# Designing a minibinder for ribosomal protein bL9

The target is large ribosomal subunit protein bL9 from Salinispora arenicola.

Target sequence: MKIILTQEVSGLGAPGDIVEVKNGYGRNYLLPQGFAIAWTKGAEKQVTLIKRARSAREIRDLGHANEVKGQLEGLKVTLKARAGDGGRLFGSVTAAEIVAAVKAAGGPTLDRRRLELPSHIKSIGSYPVRIKLHPEVTAAFDLSVVQG

Starting binder: GAEELAEKLFALILRIISTGKVSEEEIKELIDLAKSILKEAFPDKEEEEKYEERIESLKNRMMKALEEEDIPELEDILIMLMLLVVSFAAKANQ

All structures and binding effects here are computed, not measured.

## 1. Positions 32 and 69

What does the binder mutant D32→S/E69→G do? Predicted binding is essentially unchanged, so the starting design remains the current lead. Position 32, in helix 2, has no lasting target contact either way. Glycine removes the salt bridge from loop residue E69 to target R113, which therefore seems dispensable.

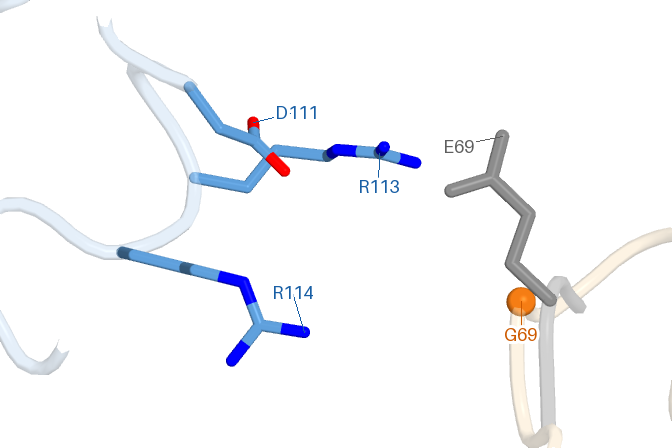
E69→G beside target D111, R113 and R114, with the old side chain gray, the new one orange and target residues blue. These views use one predicted model apiece and draw its polar contacts as dashes; the discussion ignores those that don't recur across predictions.

## 2. Positions 10, 69 and 72

How does F10→L/E69→R/P72→R fare? It ranks about level and is not kept. In helix 1, leucine retains phenylalanine's contact with target Q46 but loses L49 and I50. The new arginines form salt bridges with target D111 and E58, yet also approach target R113 and R54, so attraction and repulsion may cancel.

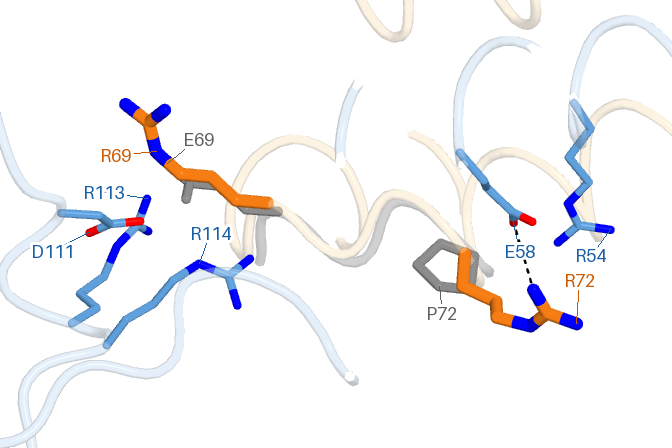
E69→R/P72→R with target R54, E58, D111, R113 and R114.

## 3. Positions 18 and 82

What follows from S18→A/M82→A? Predicted binding holds steady, and the lead stays. Position 18 hydrogen-bonds to target R60 through its backbone, which alanine preserves. In helix 4, A82 gives up methionine's packing against target Q46, V47 and I50, but new contacts from binder I13, L14 and L83 may compensate.

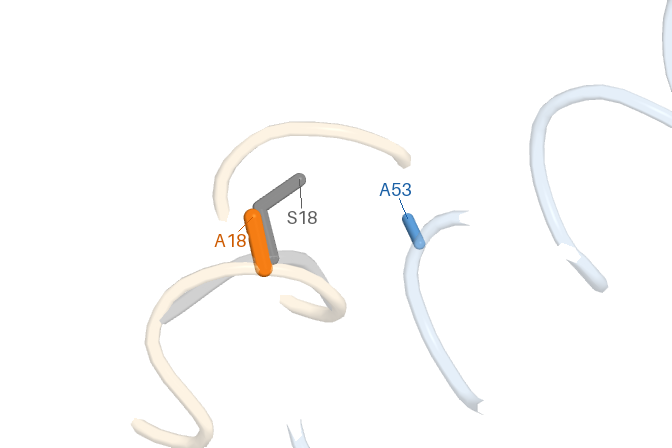
S18→A near target A53.

## 4. Positions 10 and 18

And F10→Y/S18→Q? Predicted binding is stronger, and this mutant becomes the current lead. Tyrosine retains only the contact with target Q46, while Q18 keeps the backbone bond to target R60. Binder L83 and V86 gain packing against target V47 and A43. Helix 4 may sit better, though neither swap can be credited alone.

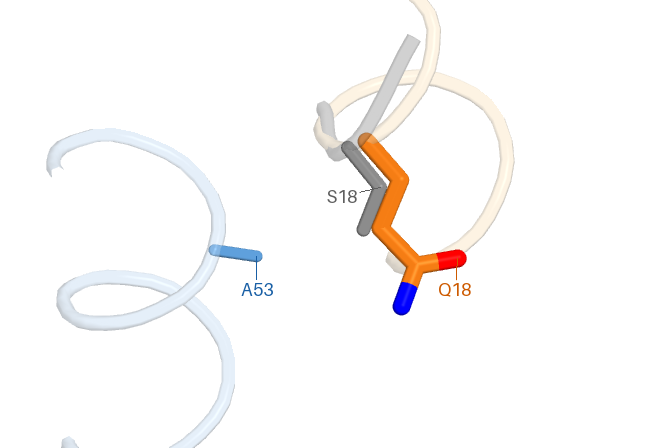
S18→Q near target A53.

## 5. Positions 75, 76 and 82

What happens with E75→D/D76→E/M82→R in helix 4? It is predicted to destabilize the complex and is dropped. Both acidic positions lose their salt bridges to target R54, and E76 approaches the like-charged target E8. R82 hydrogen-bonds to target Q46 but loses V47. Poorer charge pairing and packing could both contribute.

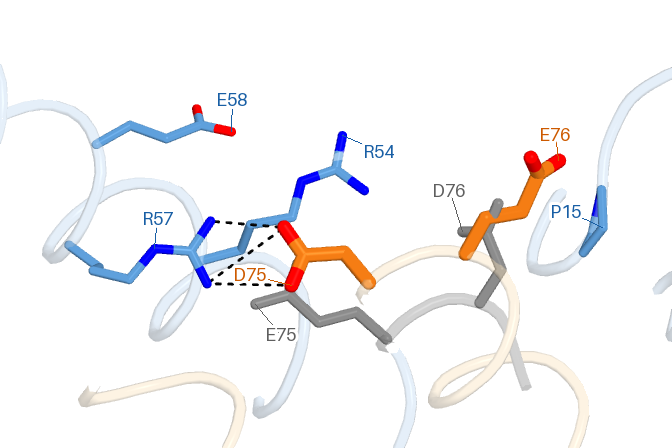
E75→D/D76→E with target P15, R54, R57 and E58.

## 6. Positions 14 and 76

What about L14→W/D76→E? Predicted binding is reduced, so the lead stands. The bulky tryptophan rests on target A53 in place of I50, and E76 again lacks aspartate's salt bridge to target R54. Two setbacks sharing D76→E cast suspicion on the longer acid without isolating it.

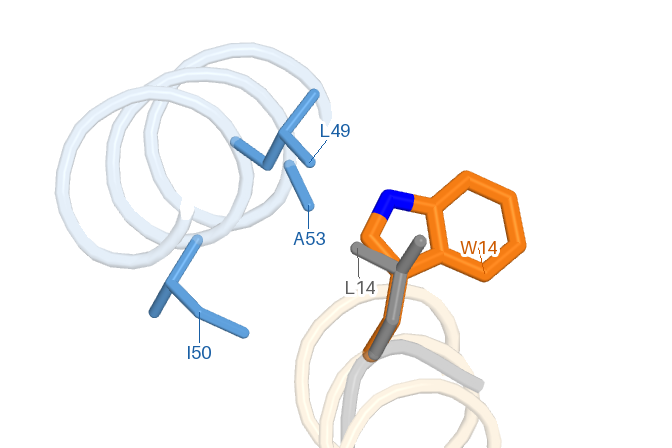
L14→W with target L49, I50 and A53.

## 7. Positions 54 and 83

How does R54→Q/L83→M compare? It ranks lower and is set aside. The binder's own R54, in helix 3, hydrogen-bonds to the backbone of target G34, a contact the shorter glutamine loses. M83 keeps leucine's partners, target I4, T6, I37 and V47, making the lost arginine the likelier cause.

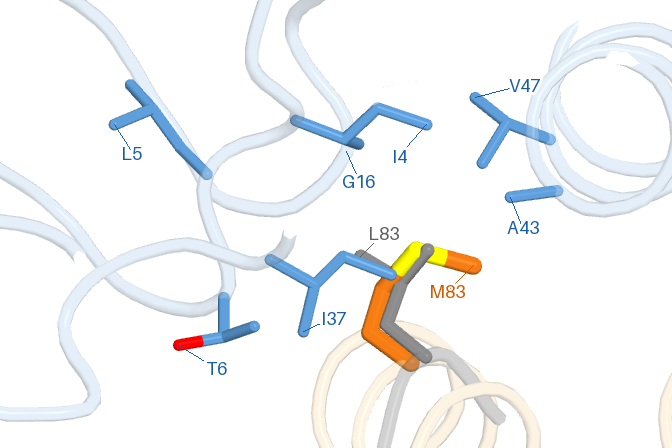
L83→M with target I4, T6, I37 and V47.

## 8. Positions 54 and 79

What comes of R54→F/I79→W? Predicted binding is far weaker, and the mutant is discarded. No reliable bound arrangement emerges, so new contacts cannot be read. Phenylalanine cannot supply the side-chain hydrogen bond to target G34, and tryptophan may crowd the spot where I79 meets target P15 and I50.

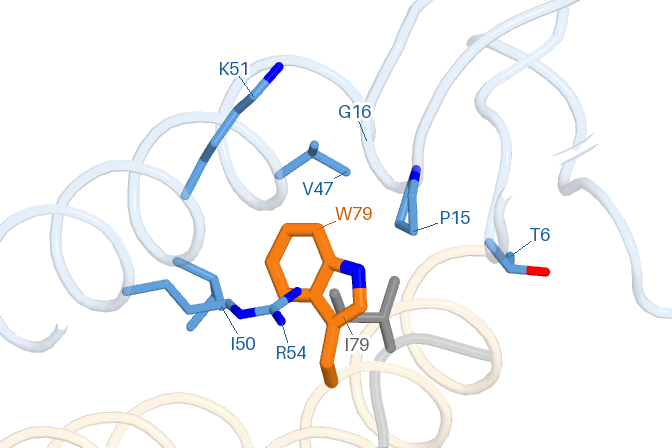
I79→W with target P15, G16, V47 and I50.

## 9. Positions 13, 72 and 82

Where does I13→R/P72→R/M82→Q land? It ranks far lower, with no trustworthy placement, and the lead holds. P72→R was tolerated in mutant 2, which points toward the other swaps. Both put polar groups near the hydrophobic target I50, where burying them could be costly.

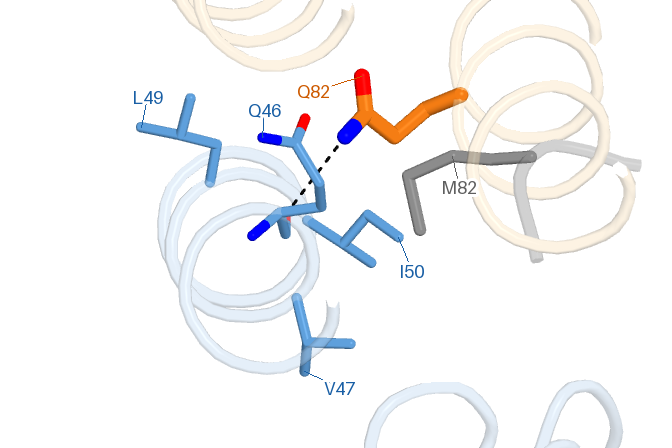
M82→Q with target Q46, V47, L49 and I50.

## 10. Positions 17, 83 and 86

What is the effect of I17→L/L83→P/V86→F? It is predicted to diminish binding sharply and is not kept. The model cannot place it with confidence. Proline may disrupt helix 4 where L83 meets the target's strands, although altered shapes against target I50 and A43 could also matter.

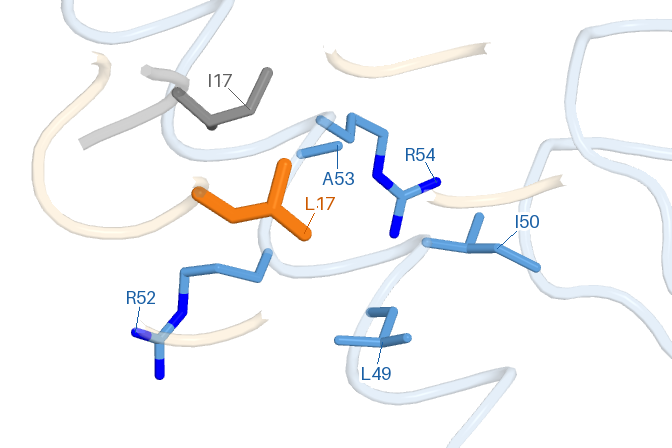
I17→L with target I50, A53 and R54.

## 11. Positions 14, 17 and 71

How about L14→A/I17→L/I71→V? Predicted binding is much weaker, leaving the lead in place. A14 only grazes target I50, L17 loses target A53, and position 71 stays marginal. Binder P72 and D76 also lose their bonds to target R54. Looser packing along helix 1 may shift the whole interface.

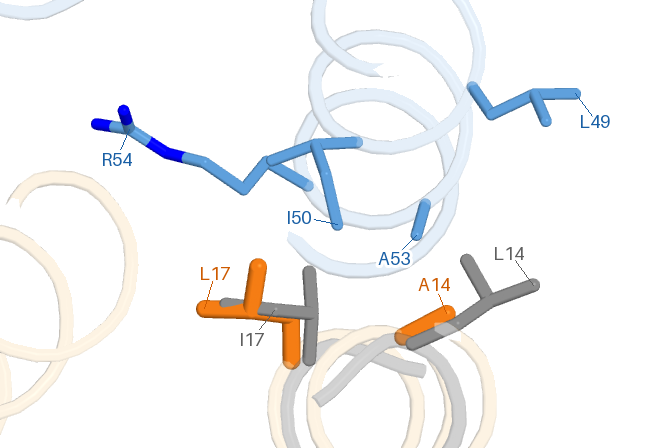
I17→L/L14→A with target L49, I50, A53 and R54.

## 12. Positions 17, 75 and 84

What does I17→V/E75→D/L84→M bring? Predicted binding is improved, giving a new current lead. Valine, branched near the backbone like isoleucine, keeps target I50, A53 and R54. D75 retains the salt bridge to target R57 but loses that to R54, and M84 makes no lasting contact. Binder I13 gains target I50 as L14 loses it. These contacts do not readily explain the gain.

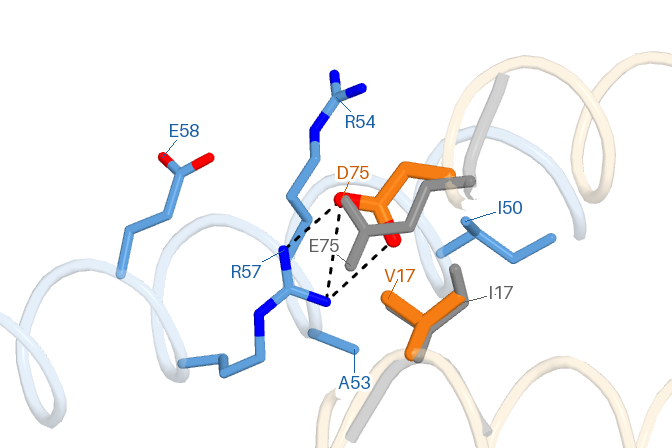
I17→V/E75→D with target I50, A53, R54, R57 and E58.

## 13. Positions 19 and 80

What changes with T19→V/M80→H? The mutant is predicted to stabilize the complex and takes over as lead. V19 only brushes target R57 and R60. Histidine trades methionine's packing on target Q7 and P15 for contact with T6, including a hydrogen bond to its backbone. A polar residue may suit this loop, even though binder D76 loses its salt bridge.

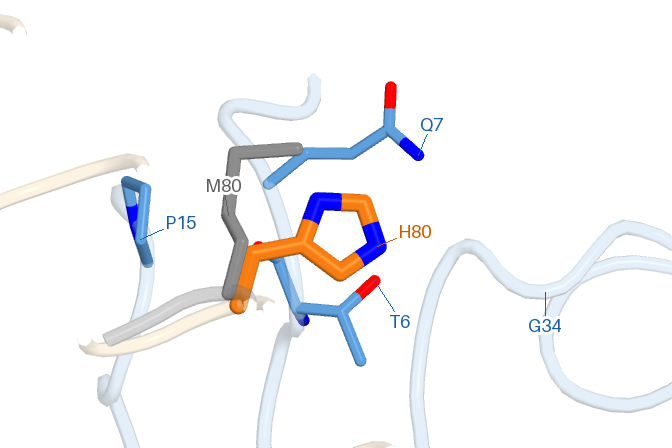
M80→H with target T6, Q7, P15 and G34.

## 14. Positions 76 and 79

How does D76→F/I79→Y perform? Predicted binding is greatly reduced, and the lead stays. Tyrosine adds contacts with target G16 and V47, but F76 leaves target P15 and binder H80 loses T6. The rings may displace their neighbors, so extra contact need not mean a better fit.

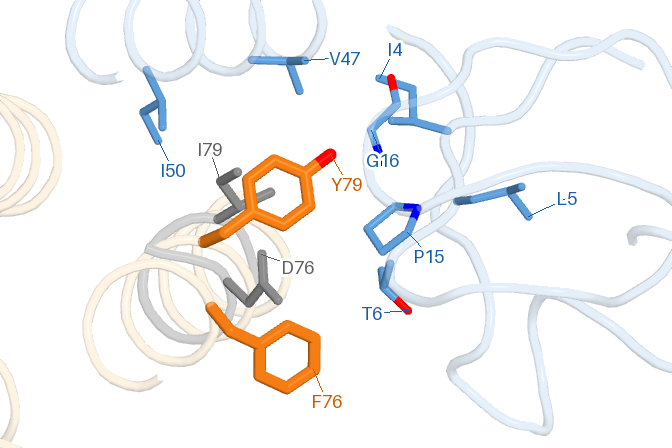
I79→Y/D76→F with target T6, P15, G16, V47 and I50.

## 15. Positions 17 and 26

What about V17→I/E26→N? It ranks about the same and is not adopted. Isoleucine has the same target partners as valine, and position 26 has none. Binder D75 and D76 regain salt bridges to target R54 without evident benefit. Valine alone therefore seems unlikely to explain mutant 12.

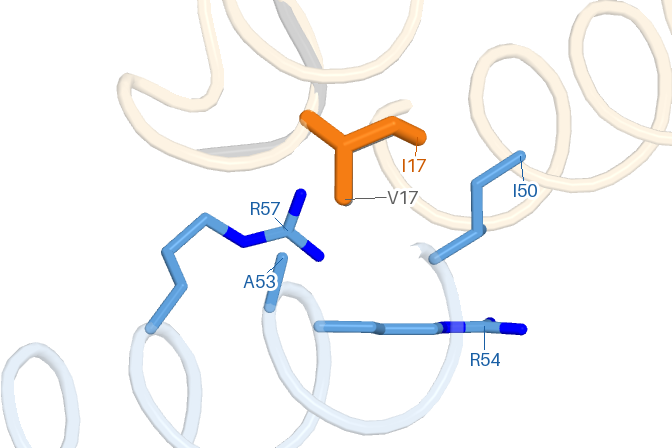
V17→I with target I50, A53, R54 and R57.

## 16. Positions 69 and 80

What results from E69→G/H80→E? Predicted binding is about unchanged, as is the lead. E69 was only skimming target R113 and R114. E80 lies against target T6 and Q7 without histidine's hydrogen bond, suggesting that bond is optional.

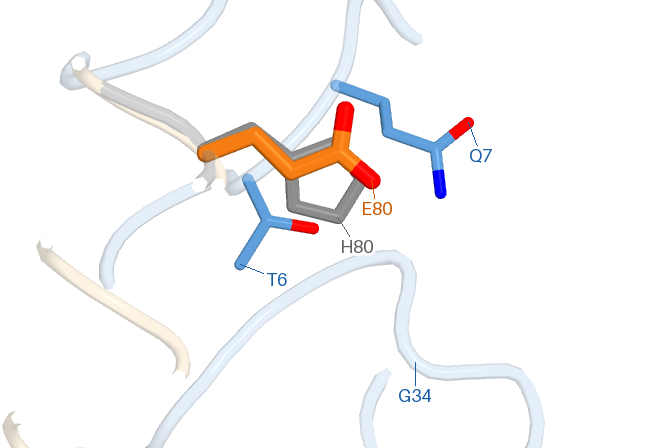
H80→E with target T6, Q7 and G34.

## 17. Positions 4 and 80

And E4→R/H80→E? It ranks level with the lead, which stays. Position 4 has no lasting target contact with either charge, and E80 again rests on target T6. That contact, shared with histidine, may be what counts.

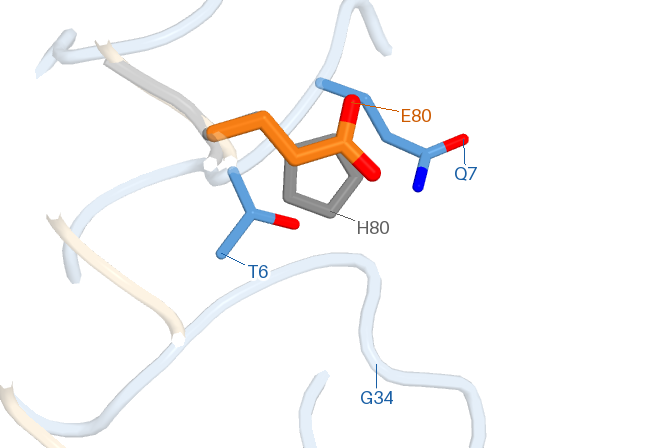
H80→E beside target T6, Q7 and G34.

## 18. Positions 35 and 72

What does K35→L/P72→D do? Predicted binding shows no real change, and neither swap is kept. Position 35 stays off the interface. Where proline had no stable contact, D72 forms a salt bridge with target R54 but nears target E58, possibly offsetting the gain.

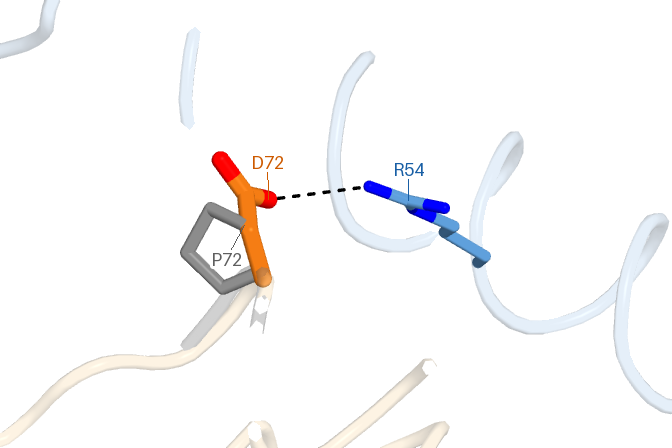
P72→D with target R54.

## What this target wants

The best design is mutant 13, which ranks far higher than the start and has a confidently predicted interface. It carries F10→Y/I17→V/S18→Q/T19→V/E75→D/M80→H/L84→M.

Final binder: GAEELAEKLYALILRIVQVGKVSEEEIKELIDLAKSILKEAFPDKEEEEKYEERIESLKNRMMKALEEEDIPELDDILIHLMLMVVSFAAKANQ

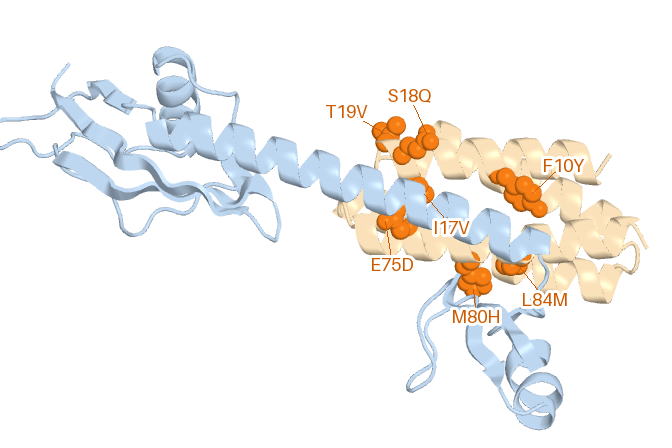
The final complex, target pale blue and binder pale orange, with changed side chains as orange spheres.

The predictions favor hydrophobic packing from helices 1 and 4. Binder I13, V17, I79 and M82 surround target I50, with L14 on target L49 and L83 on target I4, T6 and I37. Y10 and V86 extend the surface to target Q46 and A43. Position 17 accepts valine or isoleucine, and 82 tolerates alanine.

Around that core, they favor an acid at 75 facing target R57, aspartate at 76, histidine or glutamate at 80 against target T6, and arginine at binder position 54. The backbones of 17 and 18 hydrogen-bond to target R57 and R60, while charges at 69 and 72 add little.

The swaps to avoid, each tested only alongside others, are large rings at 14, 76, 79 or 86, alanine at 14, leucine at 17, glutamate at 76, proline at 83, and long polar side chains at 13 or 82.